The binder covered a surface of the probable Fe(2+)-trafficking protein from Gammaproteobacteria made up of a proline-rich loop, two helices and the loop joining them. All structures and binding outcomes here were predicted by computation, and none was measured in an assay.

Target sequence: MSKIFCKKYQTELDALNIAPVPGEKGQYIKDNYSAKAWSDWLDLQTMLINENQLDLSNKENRKWLNDQMEKYLNNSDYQKPSGYIPQ

Starting binder, a 92-residue helical minibinder: NRLKIILYRYGEELKEILSSADSKDEKIREIAAIEKEARSVLAGNKELKNKLQNVFLAIMDLIDDPEDDSEKLLKEALKMWESIVDDFDDDD

Structure prediction before any mutation:
């Protein structure tokens, strides 16, 4: 298992085996972020979709999600789930 | 076994939608409908659901904001779908 210095967690962690999205964006993520950082983002993304009831067919909602991803990975101001929705 | 069959069928539906003469908006609506159905099918498989939802998002973004190599990137996304489904261990 290869290790990478994860820019999000600022420590060595297990690398992604494959790029997590197509294209240059995927290669950048694979080169700079750990498997843990990406898995944690996917969990957050699902929570954001559910909490905000996002219609994924809407381009603006997808653009917003991509913006949240960049903020999350860079440890800047991203929207945190305001509460776990009782289900 | 049954879950894998359903997920491969979704992969074939995605290929059909992407190759169709439907408008961008129609393709997006059709793909989003599959994504909603997949949420129910994948309710017990959080990690698989998260990975496949990410593929749906990537495909819809490529349709709305095409790039010079969008055809290549869409094929790449479809291969990601197949690889994720292939790696999932089904009950056989």
């Amino acid at each position: 298992m290869s290790k990478i210095f994860c820019k999000k967690y600022q420590t060595e962690l297990d690398a992604l085996n494959i790029a997590p999205v197509p294209g240059e964006k995927g290669q950048y993520i694979k080169d700079n972020y750990s498997a843990k950082a990406w898995s944690d983002w996917l969990d957050l993304q699902t929570m954001l979709i559910n909490e905000n009831q996002l219609d994924l067919s809407n381009k603006e909602n997808r653009k917003w999600l991509n913006d949240q991803m960049e903020k999350y990975l860079n440890n800047s101001d991203y929207q945190k789930p305001s509460g776990y929705i009782p289900q | 076994n049954r879950l894998k069959i359903i997920l491969y069928r979704y992969g074939e539906e995605l290929k059909e939608i992407l190759s169709s003469a439907d408008s961008k908006d129609e393709k997006i609506r059709e793909i989003a409908a599959i994504e909603k159905e997949a949420r129910s099918v994948l309710a017990g498989n959080k990690e698989l659901k998260n990975k496949l939802q990410n593929v749906f998002l990537a495909i819809m973004d490529l349709i709305d904001d095409p790039e010079d190599d969008s055809e290549k990137l869409l094929k790449e996304a479809l291969k990601m779908w197949e690889s994720i489904v292939d790696d999932f261990d089904d009950d056989d």

Each mutant was made from the best design so far, the incumbent, and compared with it.

## Binder Leu57

With methionine engineered in place of Leu57, the target was predicted to find the binder an essentially unchanged partner. Both side chains, on helix 3, lay against target Leu56, Arg62 and Leu65, suggesting that either hydrophobic shape could fill this patch. Leucine stayed.

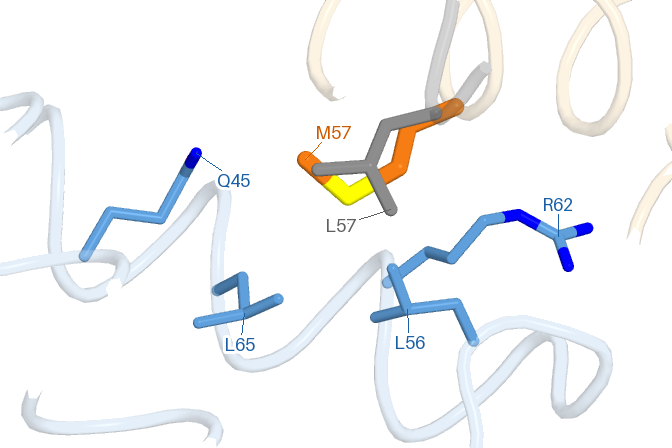
Methionine (orange) in place of binder Leu57 (gray), with target Gln45, Leu56, Arg62 and Leu65 (blue). Dashes in these pictures mark polar contacts in a single prediction; only those that persist from model to model count as bonds in the text.

## Binder Arg39 and Glu76

Tryptophan in place of Arg39 was evaluated together with valine in place of Glu76, and the modelled mutant bound about as tightly as the incumbent. On helix 2, arginine had only grazed target Ile49, Leu54 and Leu56, whereas tryptophan rested on target Thr46. On helix 4, valine firmed up a faint contact with target Pro22. The added packing brought no net benefit, and neither change was kept.

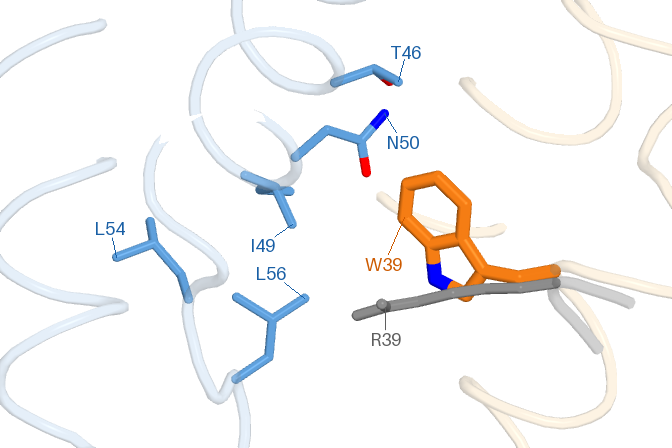
Tryptophan in place of binder Arg39, with target Thr46, Ile49, Asn50, Leu54 and Leu56.

## Binder Asn54

When glutamate was introduced in place of Asn54, predicted binding improved. The asparagine, on helix 3, had touched target Leu42 and hydrogen-bonded to the backbone of target Pro20. Glutamate gave up that bond but lay against target Val21, Trp38 and Leu42 and hydrogen-bonded to target Gln45. Its extra methylene probably let it cover hydrophobic surface while reaching a polar partner. This mutant became the incumbent.

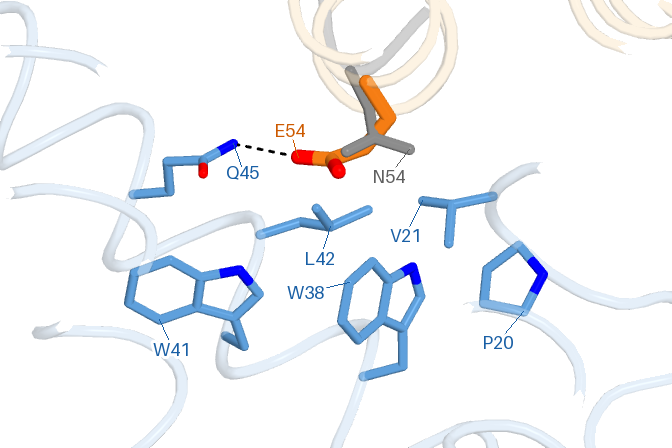
Glutamate in place of binder Asn54, with target Pro20, Val21, Trp38, Trp41, Leu42 and Gln45.

## Binder Ala77

Our calculations indicated that lysine in place of Ala77 strongly disfavored complex formation. The alanine, on helix 4, had brushed target Pro22, while lysine found no lasting partner. Binder Glu54 also lost target Val21 and Trp38, and binder Ala58 lost Pro22. A long, charged side chain may have displaced the binder from the proline-rich loop. Alanine was retained.

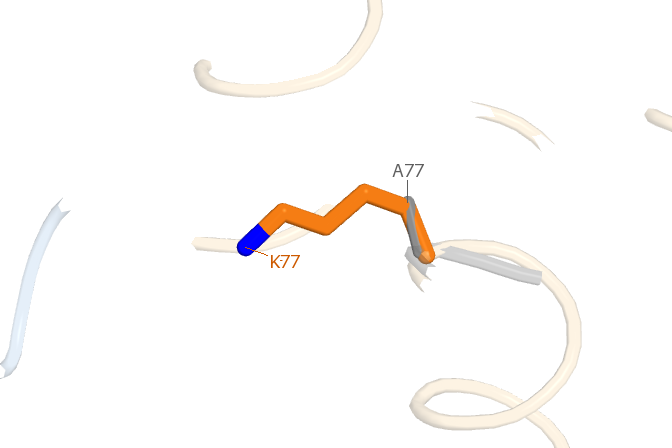
Lysine in place of binder Ala77, with the old binder laid onto the new pose and no target residue near enough to draw.

## Binder Ala32 and Glu35

Given aspartate in place of Ala32 and arginine in place of Glu35, the binder was predicted to be a tighter partner for the target. On helix 2, position 32 still touched target Ser57 and position 35 still touched target Leu56. The aspartate sat near the like-charged target Asp55, and binder Asn50 lost its hydrogen bonds to target Asp43 and Thr46. These contacts did not explain the gain, and neither change could be credited alone. Both were carried forward.

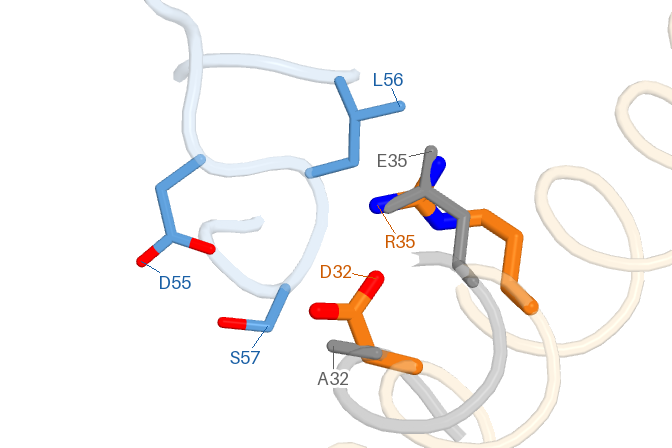
Aspartate and arginine in place of binder Ala32 and Glu35, with target Asp55, Leu56 and Ser57.

## Binder Met80

The next mutant had isoleucine in place of Met80, and its computed affinity was about that of the incumbent. From helix 4, both residues covered target Pro20, Val21 and Pro22, a nonpolar stretch that apparently accepted a branched side chain as readily as a flexible one. Binder Leu73 and Ala77 also settled against Pro22, to no clear advantage. Methionine remained.

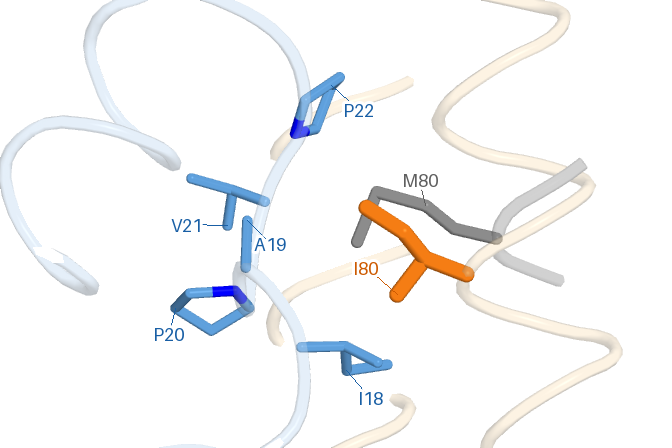
Isoleucine in place of binder Met80, with target Ile18 through Pro22.

## Binder Asp32 and Asp61

When asparagine was introduced in place of both Asp32 and Asp61, predicted binding held roughly steady. Asn32 stayed on target Ser57 without the like-charge pairing with target Asp55. On helix 3, Asn61 exchanged a salt bridge to target Arg62 for a hydrogen bond and packing, and lost the hydrogen bond to target Asn66. Relief at one site may have offset a loss at the other. Both aspartates were kept.

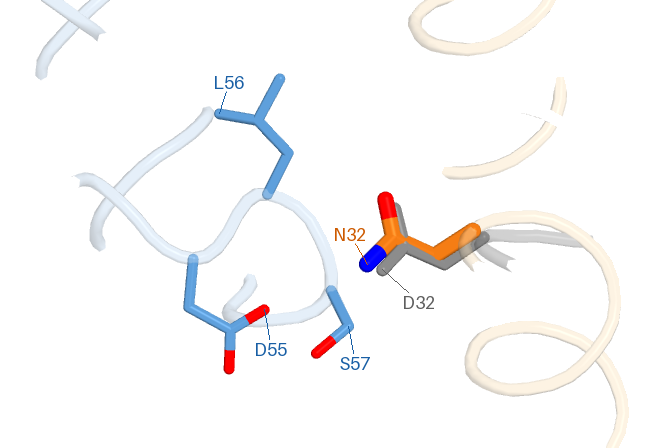
Asparagine in place of binder Asp32, with target Asp55, Leu56 and Ser57.

## Binder Phe56

Our calculations indicated that leucine in place of Phe56 favored complex formation. Neither residue at this helix 3 position made steady contact with the target. Nearby, binder Gln53 gained a hydrogen bond to target Gln45, and binder Leu57 came off target Arg62. The effect was presumably indirect, perhaps through how the smaller side chain let the binder's helices sit together. This mutant became the incumbent.

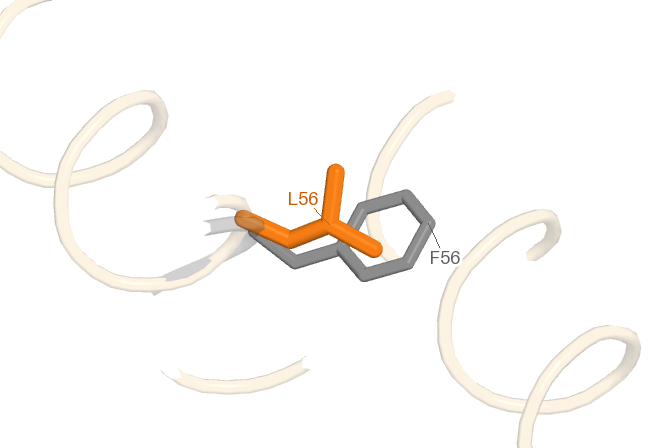
Leucine in place of binder Phe56, with no target residue near enough to draw.

## Binder Met80

With phenylalanine engineered in place of Met80, the target was expected to find the binder a looser partner. Methionine had covered target Val21 and Pro22, and the ring reached Ile18 and Pro20 as well. However, binder Glu76 lost its packing on target Pro22 and its hydrogen bond to the Gly23 backbone, and binder Asp61 lost target Asn66. The rigid ring may have been too bulky to fit without shifting its neighbors. It was not adopted.

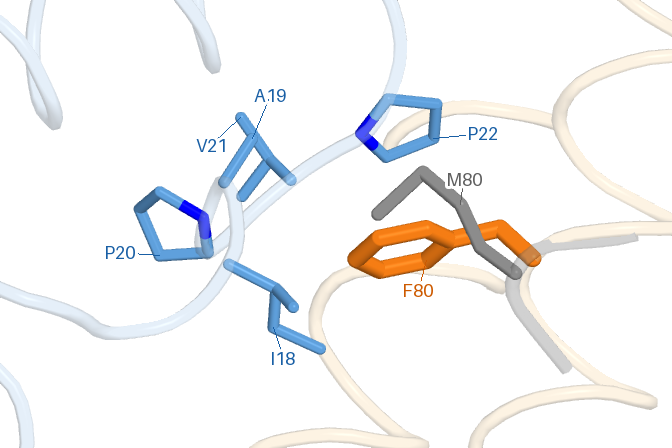
Phenylalanine in place of binder Met80, with target Ile18 through Pro22.

## Binder Leu73

Alanine in place of Leu73 was evaluated next, and the modelled mutant bound more loosely than the incumbent. The leucine, on helix 4, had only skimmed target Pro22 and Gly23. Alanine made no steady contact, and binder Glu76 stopped packing on Pro22, although other binder residues gained contacts along that loop. Leucine may have helped to position its helix, and it stayed.

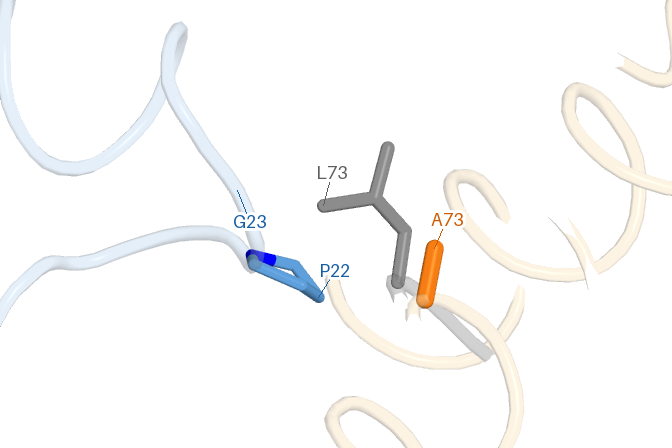
Alanine in place of binder Leu73, with target Pro22 and Gly23.

## Binder Met80

When isoleucine was introduced in place of Met80, this time in the incumbent carrying Leu56, predicted binding held about steady. Isoleucine added target Pro20 to the Val21 and Pro22 that methionine covered, while binder Gln53 lost its hydrogen bond to target Gln45. The site again seemed to tolerate a medium-sized aliphatic residue. Methionine was retained.

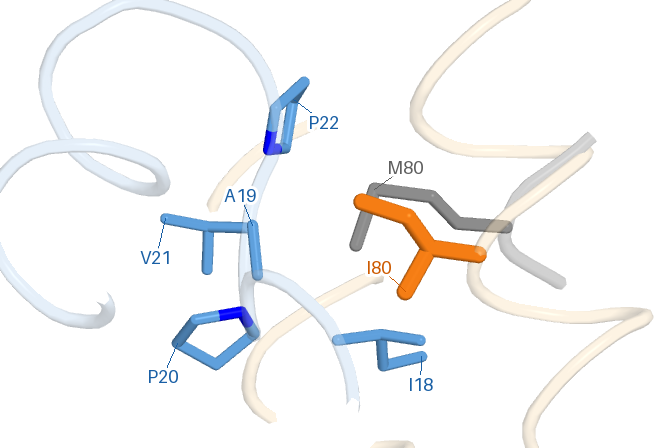
Isoleucine in place of binder Met80, with target Ile18 through Pro22.

## Binder Asn50

Our calculations indicated that serine in place of Asn50 disfavored complex formation. Both helix 3 residues touched target Leu42, but the shorter serine probably covered less of it. The bond from binder Gln53 to target Gln45 also disappeared, although the preceding mutant had lost it without evident cost. Asparagine stayed.

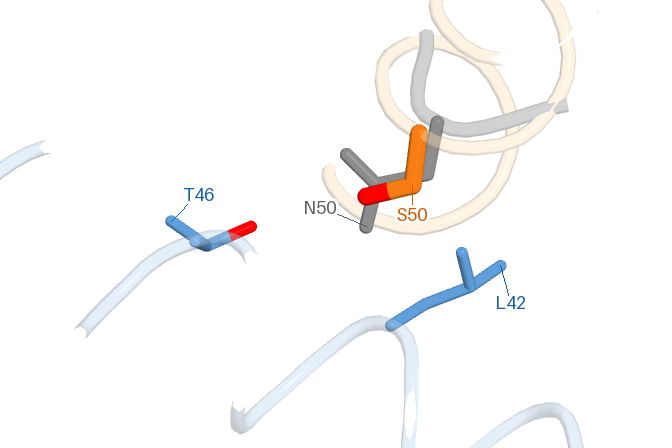
Serine in place of binder Asn50, with target Leu42 and Thr46.

## Binder Asp65

Given glutamate in place of Asp65, the binder was predicted to be much the same partner for the target. From the loop after helix 3, aspartate had formed a salt bridge with target Lys59, and the longer glutamate reached target Lys63 too. Charge pairs at an exposed edge compete with water, which may explain why this added little. The change was dropped.

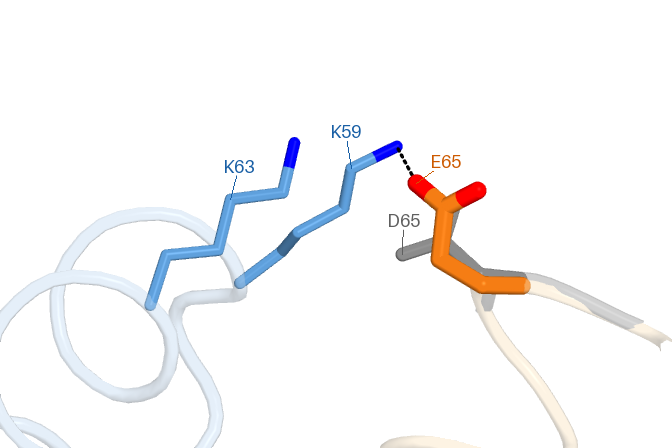
Glutamate in place of binder Asp65, with target Lys59 and Lys63.

## Binder Glu54

This mutant carried aspartate in place of Glu54, and its computed binding was looser than the incumbent's. Aspartate preserved the charge and the hydrogen bond to target Gln45 but no longer lay against target Trp38 and Leu42. Binder Gln53 also lost its bond to Gln45. Charge alone was apparently not enough without the length to pack, and glutamate was kept.

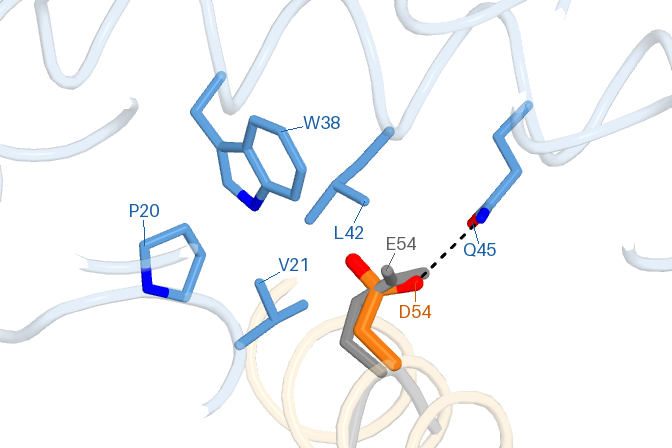
Aspartate in place of binder Glu54, with target Pro20, Val21, Trp38, Leu42 and Gln45.

## Binder Ile5 and Lys51

When arginine in place of Ile5 and glutamine in place of Lys51 were introduced together, predicted binding stayed about level. Position 5, on helix 1, had no steady target contact before or after. On helix 3, lysine had likewise had none, and glutamine merely grazed target Ile18. Both positions seemed peripheral to the interface, and neither change was carried forward.

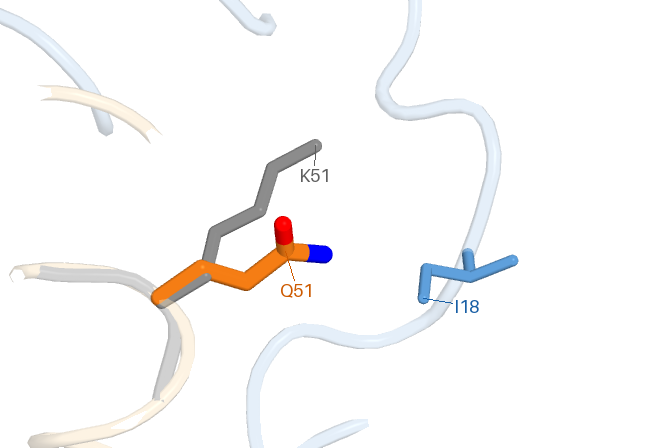
Glutamine in place of binder Lys51, with target Ile18.

## Binder Glu54

Our calculations indicated that asparagine in place of Glu54, a return to the starting residue, disfavored complex formation. Asparagine still touched target Leu42 but lost target Trp38 and Gln45, and binder Gln53 lost its bond to Gln45 as well. Both shorter residues tried here, charged and neutral, thus missed Trp38, which pointed to reach as glutamate's advantage. Glu54 remained.

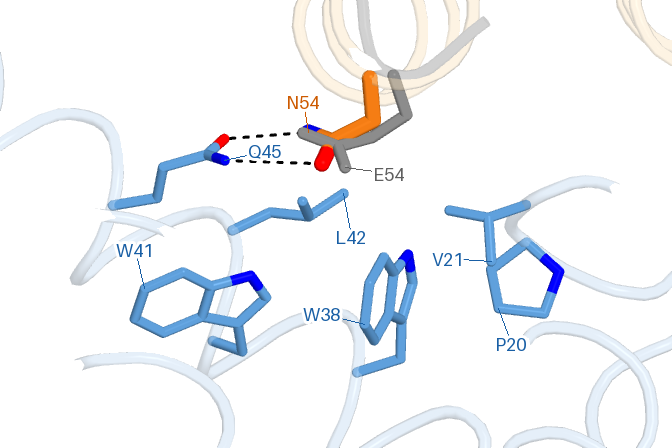
Asparagine in place of binder Glu54, with target Pro20, Val21, Trp38, Trp41, Leu42 and Gln45.

## Binder Met60

With glutamate engineered in place of Met60, the target was predicted to find the binder a looser partner. Both helix 3 residues lay against target Arg62, but glutamate formed no salt bridge with it, and binder Gln53 lost its bond to target Gln45. The change may have traded useful nonpolar contact for an unpaired charge near binder Asp61 and Asp64. Methionine was kept.

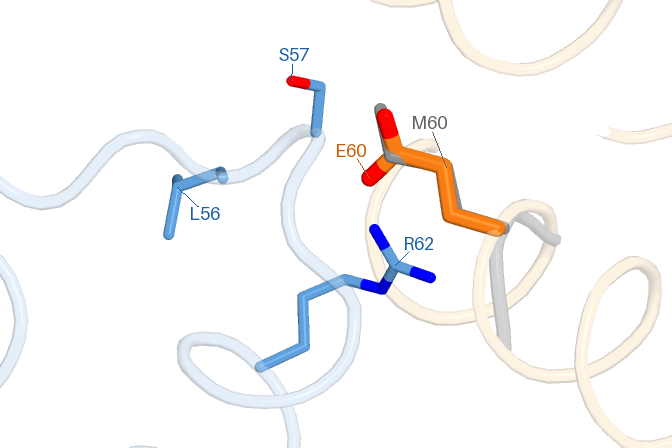
Glutamate in place of binder Met60, with target Leu56, Ser57 and Arg62.

## Binder Asp32

Tyrosine in place of Asp32 was evaluated, and the modelled mutant bound more loosely than the incumbent. Aspartate had touched target Ser57 close to the like-charged Asp55. Tyrosine removed that pairing, spread over target Asp55, Leu56 and Ser57, and hydrogen-bonded to the Leu56 backbone. These apparently better contacts left the decline unexplained. Aspartate stayed.

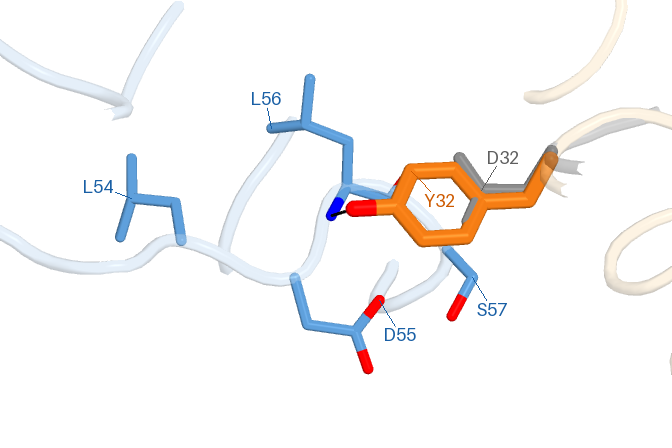
Tyrosine in place of binder Asp32, with target Leu54, Asp55, Leu56 and Ser57.

## Binder Asp64

When serine was introduced in place of Asp64, predicted binding was little changed. At the end of helix 3, serine still touched target Lys59 and replaced the salt bridge to target Arg62 with a hydrogen bond. Binder Asp61 still paired with that arginine, which may have made the charge at 64 dispensable. The incumbent was retained.

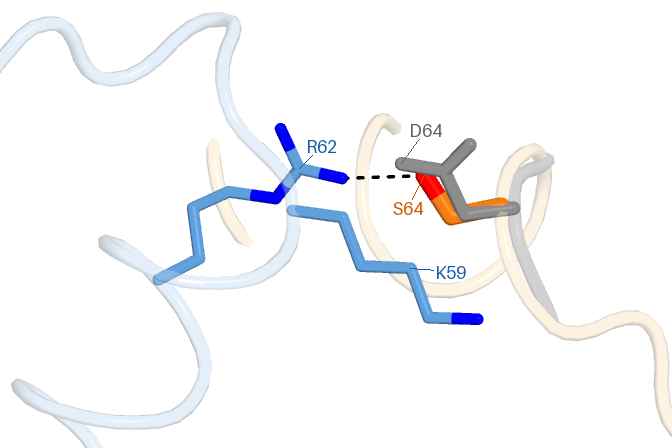
Serine in place of binder Asp64, with target Lys59 and Arg62.

## The best design

The best design carried aspartate in place of Ala32, arginine in place of Glu35, glutamate in place of Asn54 and leucine in place of Phe56. It was predicted to bind far better than the starting binder, with a confidently modelled interface.

Final sequence: NRLKIILYRYGEELKEILSSADSKDEKIREIDAIRKEARSVLAGNKELKNKLQEVLLAIMDLIDDPEDDSEKLLKEALKMWESIVDDFDDDD

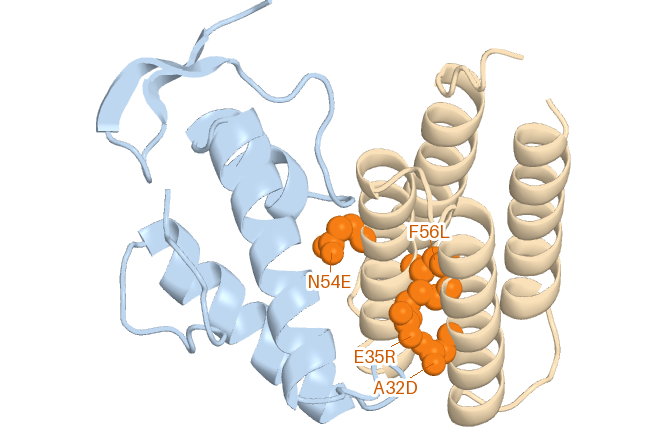
The whole final complex, with the target pale blue, the binder pale orange and the side chains that differ from the start as orange spheres.

## What the predictions favored

Binder helix 3 carried most of the interface. The predictions favored glutamate at 54, long enough to lie on target Trp38 and Leu42 while bonding to Gln45. They also favored asparagine over serine at 50, leucine or methionine at 57 against target Leu56, and methionine over glutamate at 60 against target Arg62. Away from the target, leucine at binder position 56 did better than phenylalanine.

Binder Lys46 paired with target Asp43, and binder Asp61, Asp64 and Asp65 met target Lys59 and Arg62. That acidic edge tolerated serine at 64 or glutamate at 65. On helix 2, binder Asp32 and Arg35, against target Ser57 and Leu56, were favored as a pair.

Against the target's proline-rich loop, the predictions favored methionine or isoleucine at 80, alanine at 77 and leucine at 73, with binder Glu76 bonding to the target Gly23 backbone. They argued against aromatic rings at 32 or 80 despite the added contacts, against shorter side chains at 50, 54 or 73, and most strongly against lysine at 77.